# Mutating a minibinder against a VOC domain-containing protein

The target was a VOC domain-containing protein from Pseudomonadota, possibly just one domain of it.

Target sequence: MPVKIDALDHLVINVADVDRTTDWYQKVLGMTLQVSDPGPGRAKRTSLLFGNQKINVRPKDADKVDWFTADHVMAGSDDLCFLTGSTPDEVVAHLQALGIAIEEGPVDKQGARGTLRSVYCRDPDGSLIEISSYQG

Starting binder sequence: GYSISRITLDEKSAELVKAMDSKTPKPVEGVDEENNLNIAAVFRKEGDNIFSATLTLFDRDKDKFLATKEAILAYSEEDGVREIN

Computed backbone of the complex, before any changes:
Amino acid sequence: MPVKIDALDHLVINVADVDRTTDWYQKVLGMTLQVSDPGPGRAKRTSLLFGNQKINVRPKDADKVDWFTADHVMAGSDDLCFLTGSTPDEVVAHLQALGIAIEEGPVDKQGARGTLRSVYCRDPDGSLIEISSYQG
Amino acid sequence: GYSISRITLDEKSAELVKAMDSKTPKPVEGVDEENNLNIAAVFRKEGDNIFSATLTLFDRDKDKFLATKEAILAYSEEDGVREIN
């Protein structure tokens, strides 16, 4: 039987400042912060929960022997699309209230299941964040 | 959770709230001096001087994110914006 992947369970983002990133993702994207302490000599593990998935937030300068990750670690190198039940107008007002520049949108884009209505901004490290909905 | 008492809107937000129709959510900024909060919000008009809002709350001294809160709010020129229950 060939191996078949069903879902993306989680991803790791490598960031310049963990607290700055988690504050941003909580206030802008409504994610839930989860912190676990693996004990002495080990760095705290920080995650952002949303839907049935999570993002693990890794400090870009963490030791790769102790905390292995991608071969090429660079903050701001992510390009991520998140789905929301909020309307595009609500997303625009939300970003404006928070003083977050809108790089593009609302605009139609092609998603995995058809056309998205998307609004783009940048996270604290400059990663591209697309906030999107499948709308009629 | 966080309590709010009275939100004093900045001038731009106050003018915007007075002119709102029910079709478009609007960004609103204000302060709650009694609770020491800076507030960034999205207002949605529900009726005459009645709004549903998503509030992003910040510690006013450090300008640090505290929480998000959903509220139903009433506006008057005399009392500013107050939560109704």

All structures and binding outcomes here were predicted by a computer model, not measured.

## Trial 1: Thr8Leu

Thr8Leu made the binder far less likely to bind than the starting design, by the model. Thr8, on the binder's first strand, had no steady target contact, yet with leucine there the binder could not be placed confidently. The contacts did not explain this, and the starting design remained the running best.

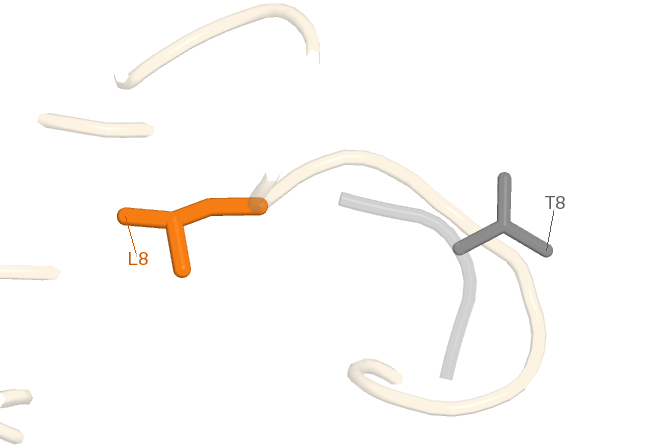
Thr8Leu is overlaid on the earlier pose, with the old side chain gray and the new one orange; target residues, blue in close-ups, are too distant to appear here. The close-ups each come from a single predicted structure, whose polar contacts are dashed; only those that persist from model to model count as bonds in the text.

## Trial 2: Ile72Thr

With Ile72Thr, the model judged binding more likely. Neither side chain at this fifth-strand position made steady target contact, although the binder's Pro25 gained packing against target Ala93. The benefit was presumably indirect, and Thr72 was carried forward.

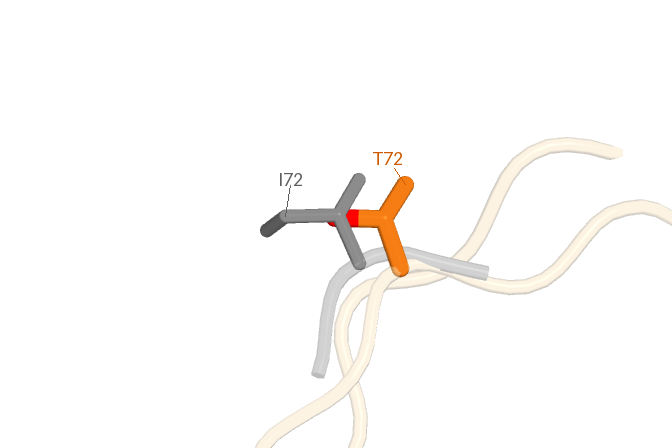
Ile72Thr is shown, with no target residue close enough to draw.

## Trial 3: Lys26Leu

Lys26Leu lowered the predicted likelihood of binding and was dropped. On the second strand, Lys26 had only grazed target Ala93, and leucine made no steady contact. Trading a charged side chain for a hydrophobic one brought no new packing.

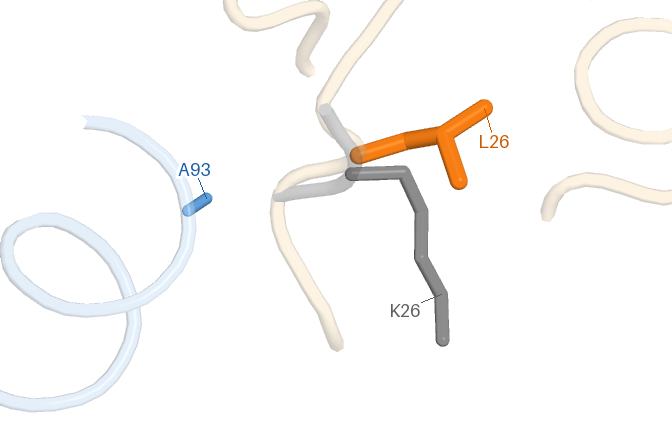
Lys26Leu is shown beside target Ala93.

## Trial 4: Phe65Glu

The Phe65Glu variant was far less likely to bind, by the model, and was discarded. The loop residue Phe65 had packed against target Lys27, whereas the variant had no reliable pose. An aromatic ring can lie along the hydrocarbon stem of a lysine, and glutamate's opposite charge apparently could not replace that packing.

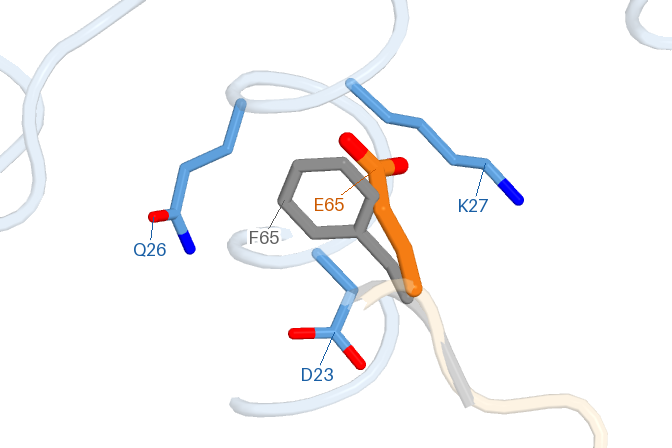
Phe65Glu is overlaid on the earlier pose with target Asp23, Gln26 and Lys27.

## Trial 5: Phe58Trp

Phe58Trp left the design about as likely to bind as the running best, according to the model. Both rings packed from the fourth strand against target Lys27 and Leu98. The binder's Glu29, Ala40 and Thr56 gained packing on target Ala97, Leu98 and Lys27, respectively, while its Pro25 lost target Ala93. The larger ring seemed to fit without net benefit and was not kept.

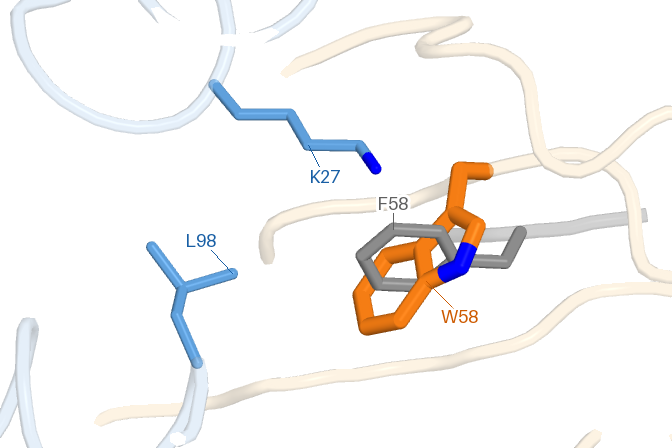
Phe58Trp is shown with target Lys27 and Leu98.

## Trial 6: Lys26Ala and Arg44Gly

Together, Lys26Ala and Arg44Gly made predicted binding far less likely, and neither was retained. Lys26 had only brushed target Ala93, but Arg44, on the third strand, had formed a salt bridge with target Glu90. The variant could not be positioned with confidence. Losing the charge pair was a plausible cause, though the two mutations were not separated.

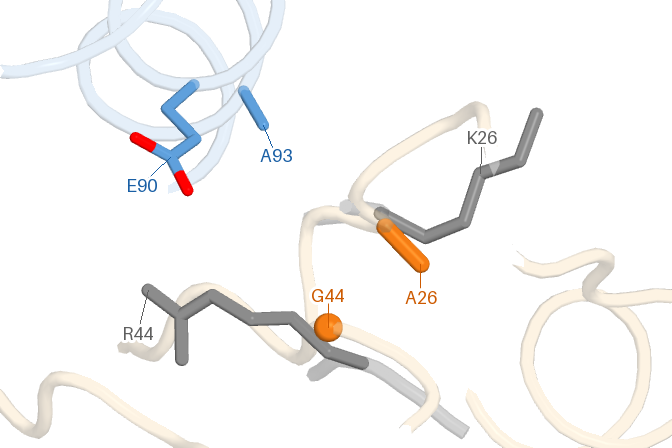
Arg44Gly and Lys26Ala are shown with target Glu90 and Ala93.

## Trial 7: Glu29Arg

After Glu29Arg, the design was more likely to bind, by the model. Glu29, on the second strand, had scarcely reached target Ala97, while arginine hydrogen-bonded to that residue's backbone. Arginine is longer and can donate hydrogen bonds to a carbonyl oxygen, which charged glutamate cannot. This probably outweighed the lost packing between the binder's Pro25 and target Ala93. Arg29 joined Thr72 in the running best.

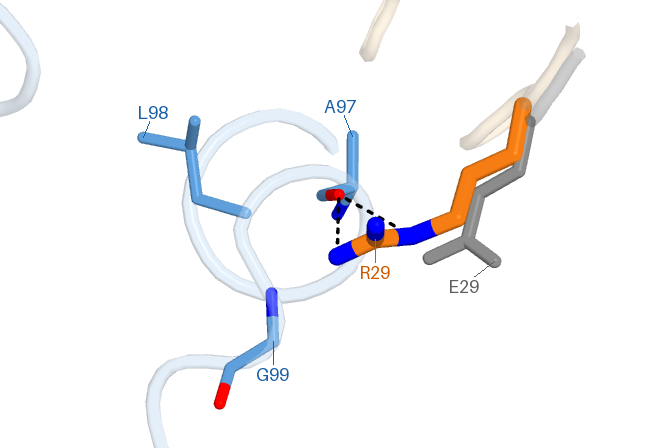
Glu29Arg is shown with target Ala97, Leu98 and Gly99.

## Trial 8: Arg60Ala

Arg60Ala made binding neither more nor less likely in the model. This loop position had no steady target contact with either residue, so its long, positive side chain appeared dispensable. The running best stayed as it was.

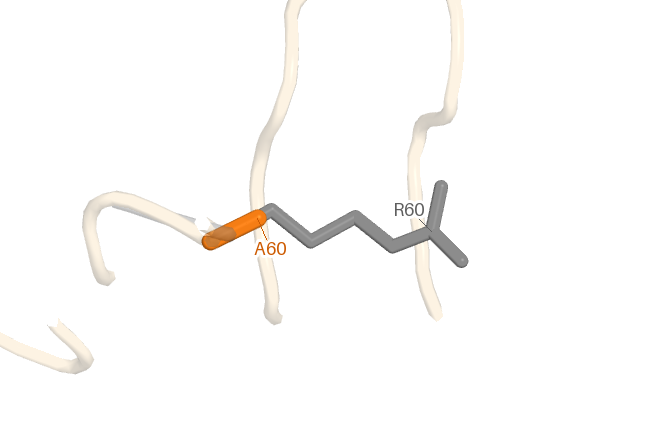
Arg60Ala is shown, with no target residue in drawing range.

## Trial 9: Asp59Glu

The predicted likelihood of binding was essentially unchanged by Asp59Glu, which was not adopted. The mutation kept the negative charge and lengthened a loop side chain by one carbon, but neither version steadily engaged the target.

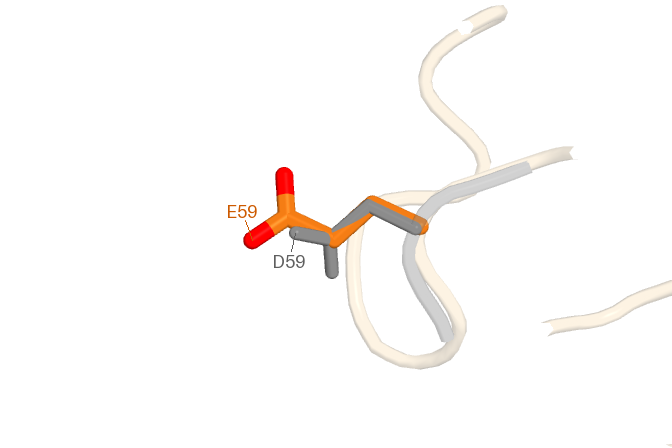
Asp59Glu is shown, with no target residue near enough to appear.

## Trial 10: Phe58Val and Asp63Asn

The model found a design carrying Phe58Val and Asp63Asn far less likely to bind. Phe58 had rested on target Lys27 and Leu98, while the loop residue Asp63 had no steady contact. The variant lacked a dependable pose and was set aside. Valine may have been too short to fill the ring's place, but removing the loop's charge could also have mattered.

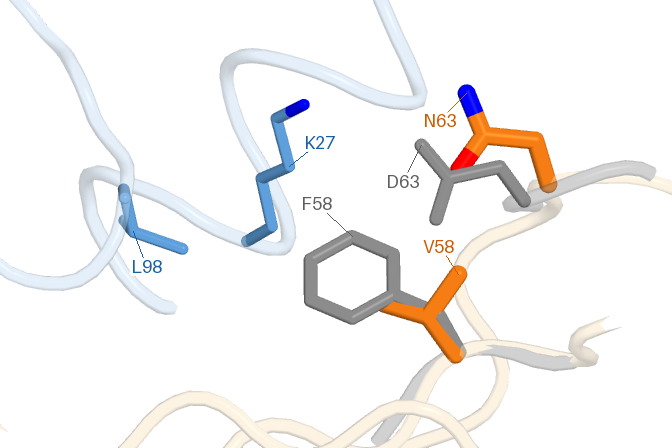
Phe58Val and Asp63Asn are overlaid on the earlier pose with target Lys27 and Leu98.

## Trial 11: Ala40Asn and Thr56Tyr

Pairing Ala40Asn with Thr56Tyr sharply reduced the predicted likelihood of binding. On the third strand, Asn40 kept alanine's packing on target Ala97 and added a hydrogen bond to its backbone. On the fourth, Tyr56 kept threonine's contact with target Leu98, added packing on target His94 and Ala97, and hydrogen-bonded to that histidine. The binder's Pro25 also regained target Ala93.

However, the binder's Arg29 lost its hydrogen bond, and its Val42 and Phe58 lost packing on target His94 and Lys27, respectively. The larger side chains may have made their contacts at their neighbors' expense. Neither was kept.

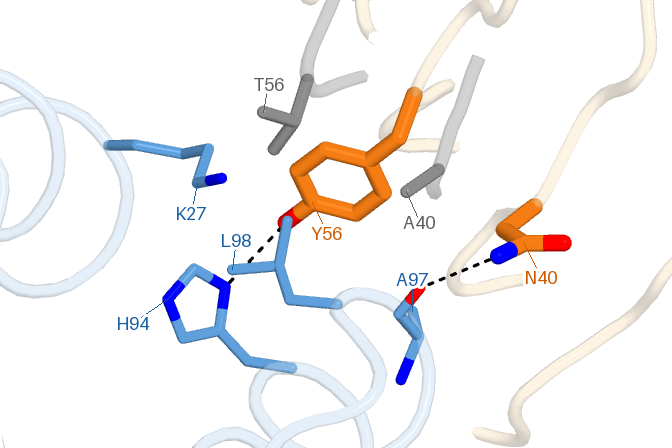
Thr56Tyr and Ala40Asn are shown with target Lys27, His94, Ala97 and Leu98.

## Trial 12: Val28Leu

Val28Leu gave a design less likely to bind, by the model, so valine stayed. Both residues at this second-strand position only skimmed target Ala97, leaving the decline unexplained by contacts.

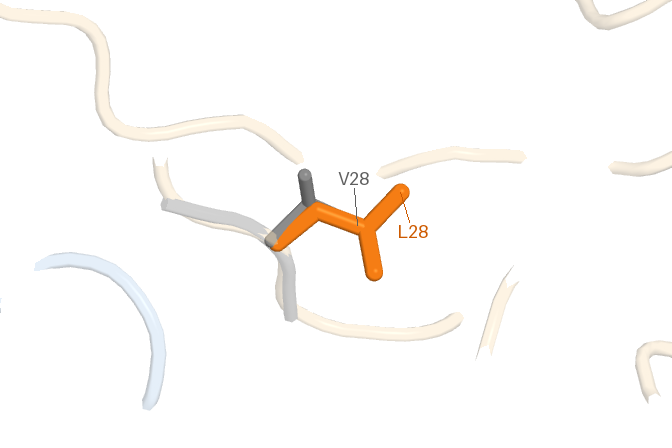
Val28Leu is shown, with no target residue close enough to draw.

## Trial 13: Arg44His

Binding was predicted to be less likely with Arg44His. Histidine still packed against target Glu90, but a hydrogen bond replaced the salt bridge. Being shorter and mostly neutral, histidine was probably a poorer partner for the carboxylate. The running best kept arginine.

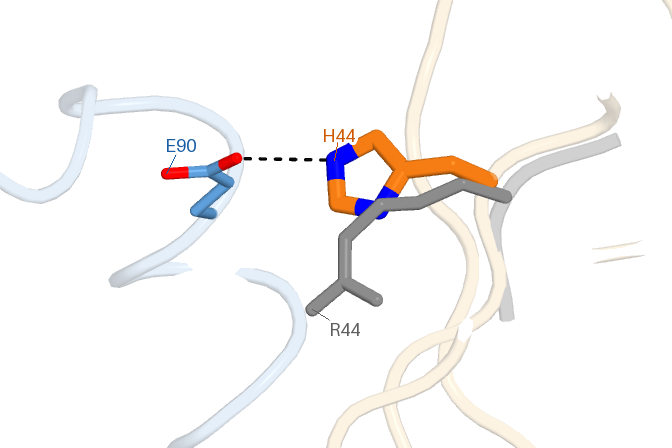
Arg44His is shown beside target Glu90.

## Trial 14: Phe58Leu and Ser76Asp

Together, Phe58Leu and Ser76Asp made the design more likely to bind, by the model. Leu58 only brushed target Lys27 and Leu98, where phenylalanine had packed, and position 76, on the fifth strand, had no steady contact before or after. Elsewhere, the binder's Asp63 and Phe65 gained backbone hydrogen bonds to target Lys27 and Asp23, respectively. Its Ala40 picked up packing on target Leu98 as its Thr56 lost it.

A somewhat smaller hydrophobic residue may have let the nearby loop settle against the target, although neither mutation could be credited alone. Both entered the running best.

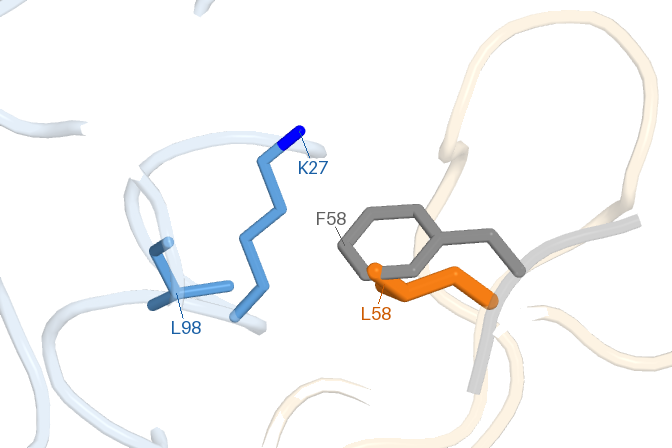
Phe58Leu is shown with target Lys27 and Leu98.

## Trial 15: Ala40Ile and Arg44Phe

With Ala40Ile and Arg44Phe, modelled binding became far less likely, and the pair was dropped. Ala40 had packed on target Ala97 and Leu98, and Arg44 had paired with target Glu90; the variant had no trustworthy placement. Crowding by isoleucine, loss of the salt bridge, or both could have been responsible.

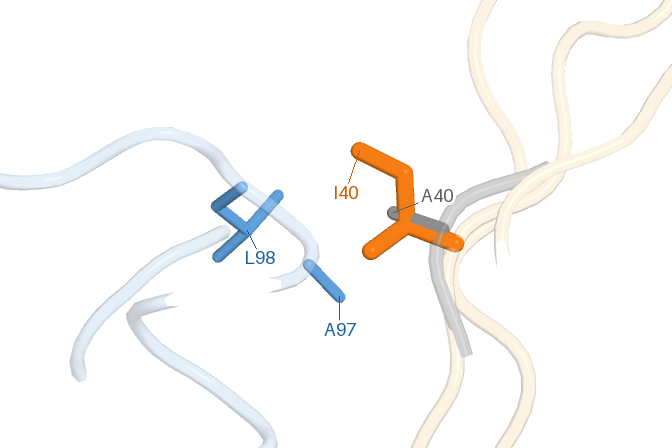
Ala40Ile is overlaid on the earlier pose with target Ala97 and Leu98.

## Trial 16: Arg44Phe

Arg44Phe alone left the design far less likely to bind in the model, and it was not kept. Phenylalanine could offer target Glu90 neither arginine's salt bridge nor histidine's hydrogen bond, and no reliable pose emerged. This mutation was enough for a large predicted loss, so the effect of Ala40Ile in the previous trial remained unknown.

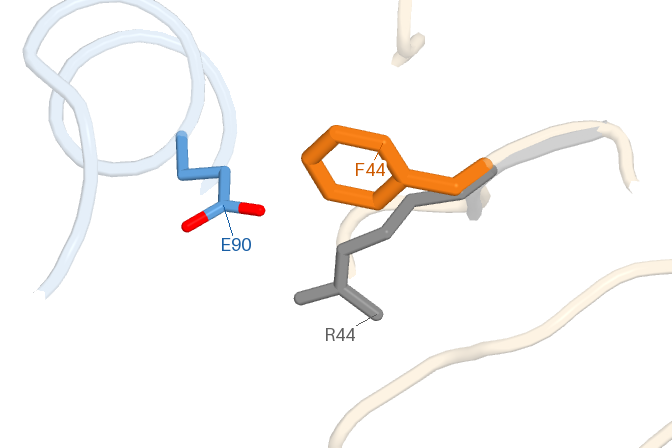
Arg44Phe is overlaid on the earlier pose with target Glu90.

## Trial 17: Arg44His and Thr56Asn

Combining Arg44His with Thr56Asn made binding far less likely, by the model, and the running best stood. Arg44 had formed its salt bridge with target Glu90, while Thr56 had lightly touched target Lys27, His94 and Leu98. The variant could not be confidently placed. Histidine alone had cost less in trial 13, suggesting that asparagine added harm, but that trial began from a different running best.

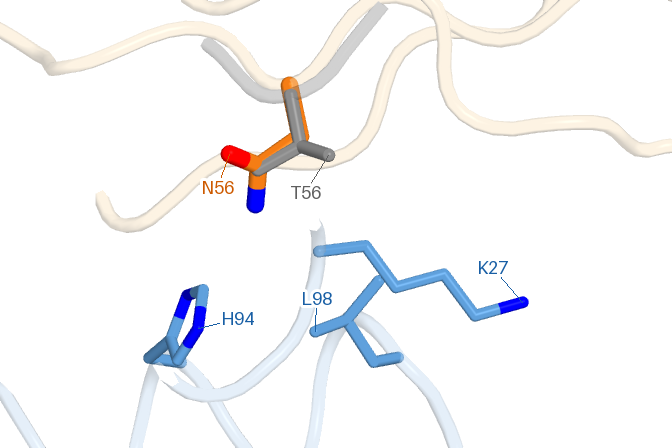
Thr56Asn is overlaid on the earlier pose with target Lys27, His94 and Leu98.

## The final design and what the predictions favored

The overall best came from trial 14 and carried Glu29Arg, Phe58Leu, Ile72Thr and Ser76Asp. By the model, it was far more likely to bind than the starting design, and its interface was predicted with confidence.

Final binder sequence: GYSISRITLDEKSAELVKAMDSKTPKPVRGVDEENNLNIAAVFRKEGDNIFSATLTLLDRDKDKFLATKEATLAYDEEDGVREIN

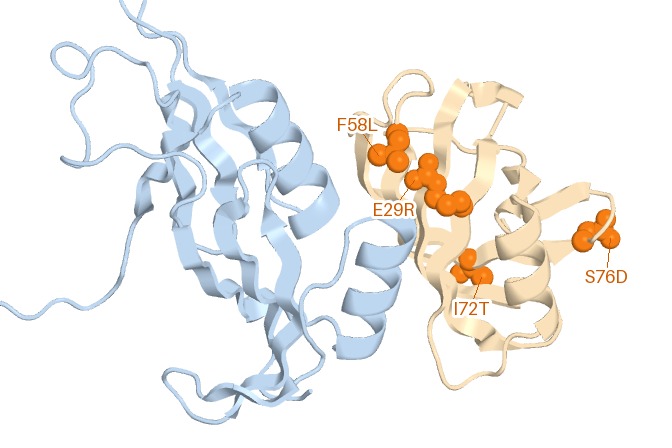
The final complex is shown with the target pale blue, the binder pale orange and the side chains that differ from the start as orange spheres.

Against these target helices, the predictions favored a binder face of compact, nonpolar side chains. The binder's Pro25 packed on target Asp89 and Glu90, its Pro27 on target Ala93, Gln96 and Ala97, its Ala40 on target Ala97 and Leu98, and its Val42 on target Ala93 and His94. Two binder arginines supplied polar anchors: Arg44 as a positive partner for target Glu90, and Arg29 as a long hydrogen-bond donor to the backbone of target Ala97.

In the binder's loop, the predictions favored aromatic Phe65 against target Gln26 and Lys27, supported by Lys64 packing on target Asp23 and by backbone hydrogen bonds from positions 63 and 65. Nearby position 58 accommodated phenylalanine, tryptophan or, alongside Asp76, leucine.

The predictions disfavored replacing the binder's Arg44 or making its position 65 acidic, as well as enlarging positions 40 and 56 together or combining Val58 with Asn63. They also disfavored leucine at binder positions 8, 26 and 28, even though those positions had little or no contact with the target.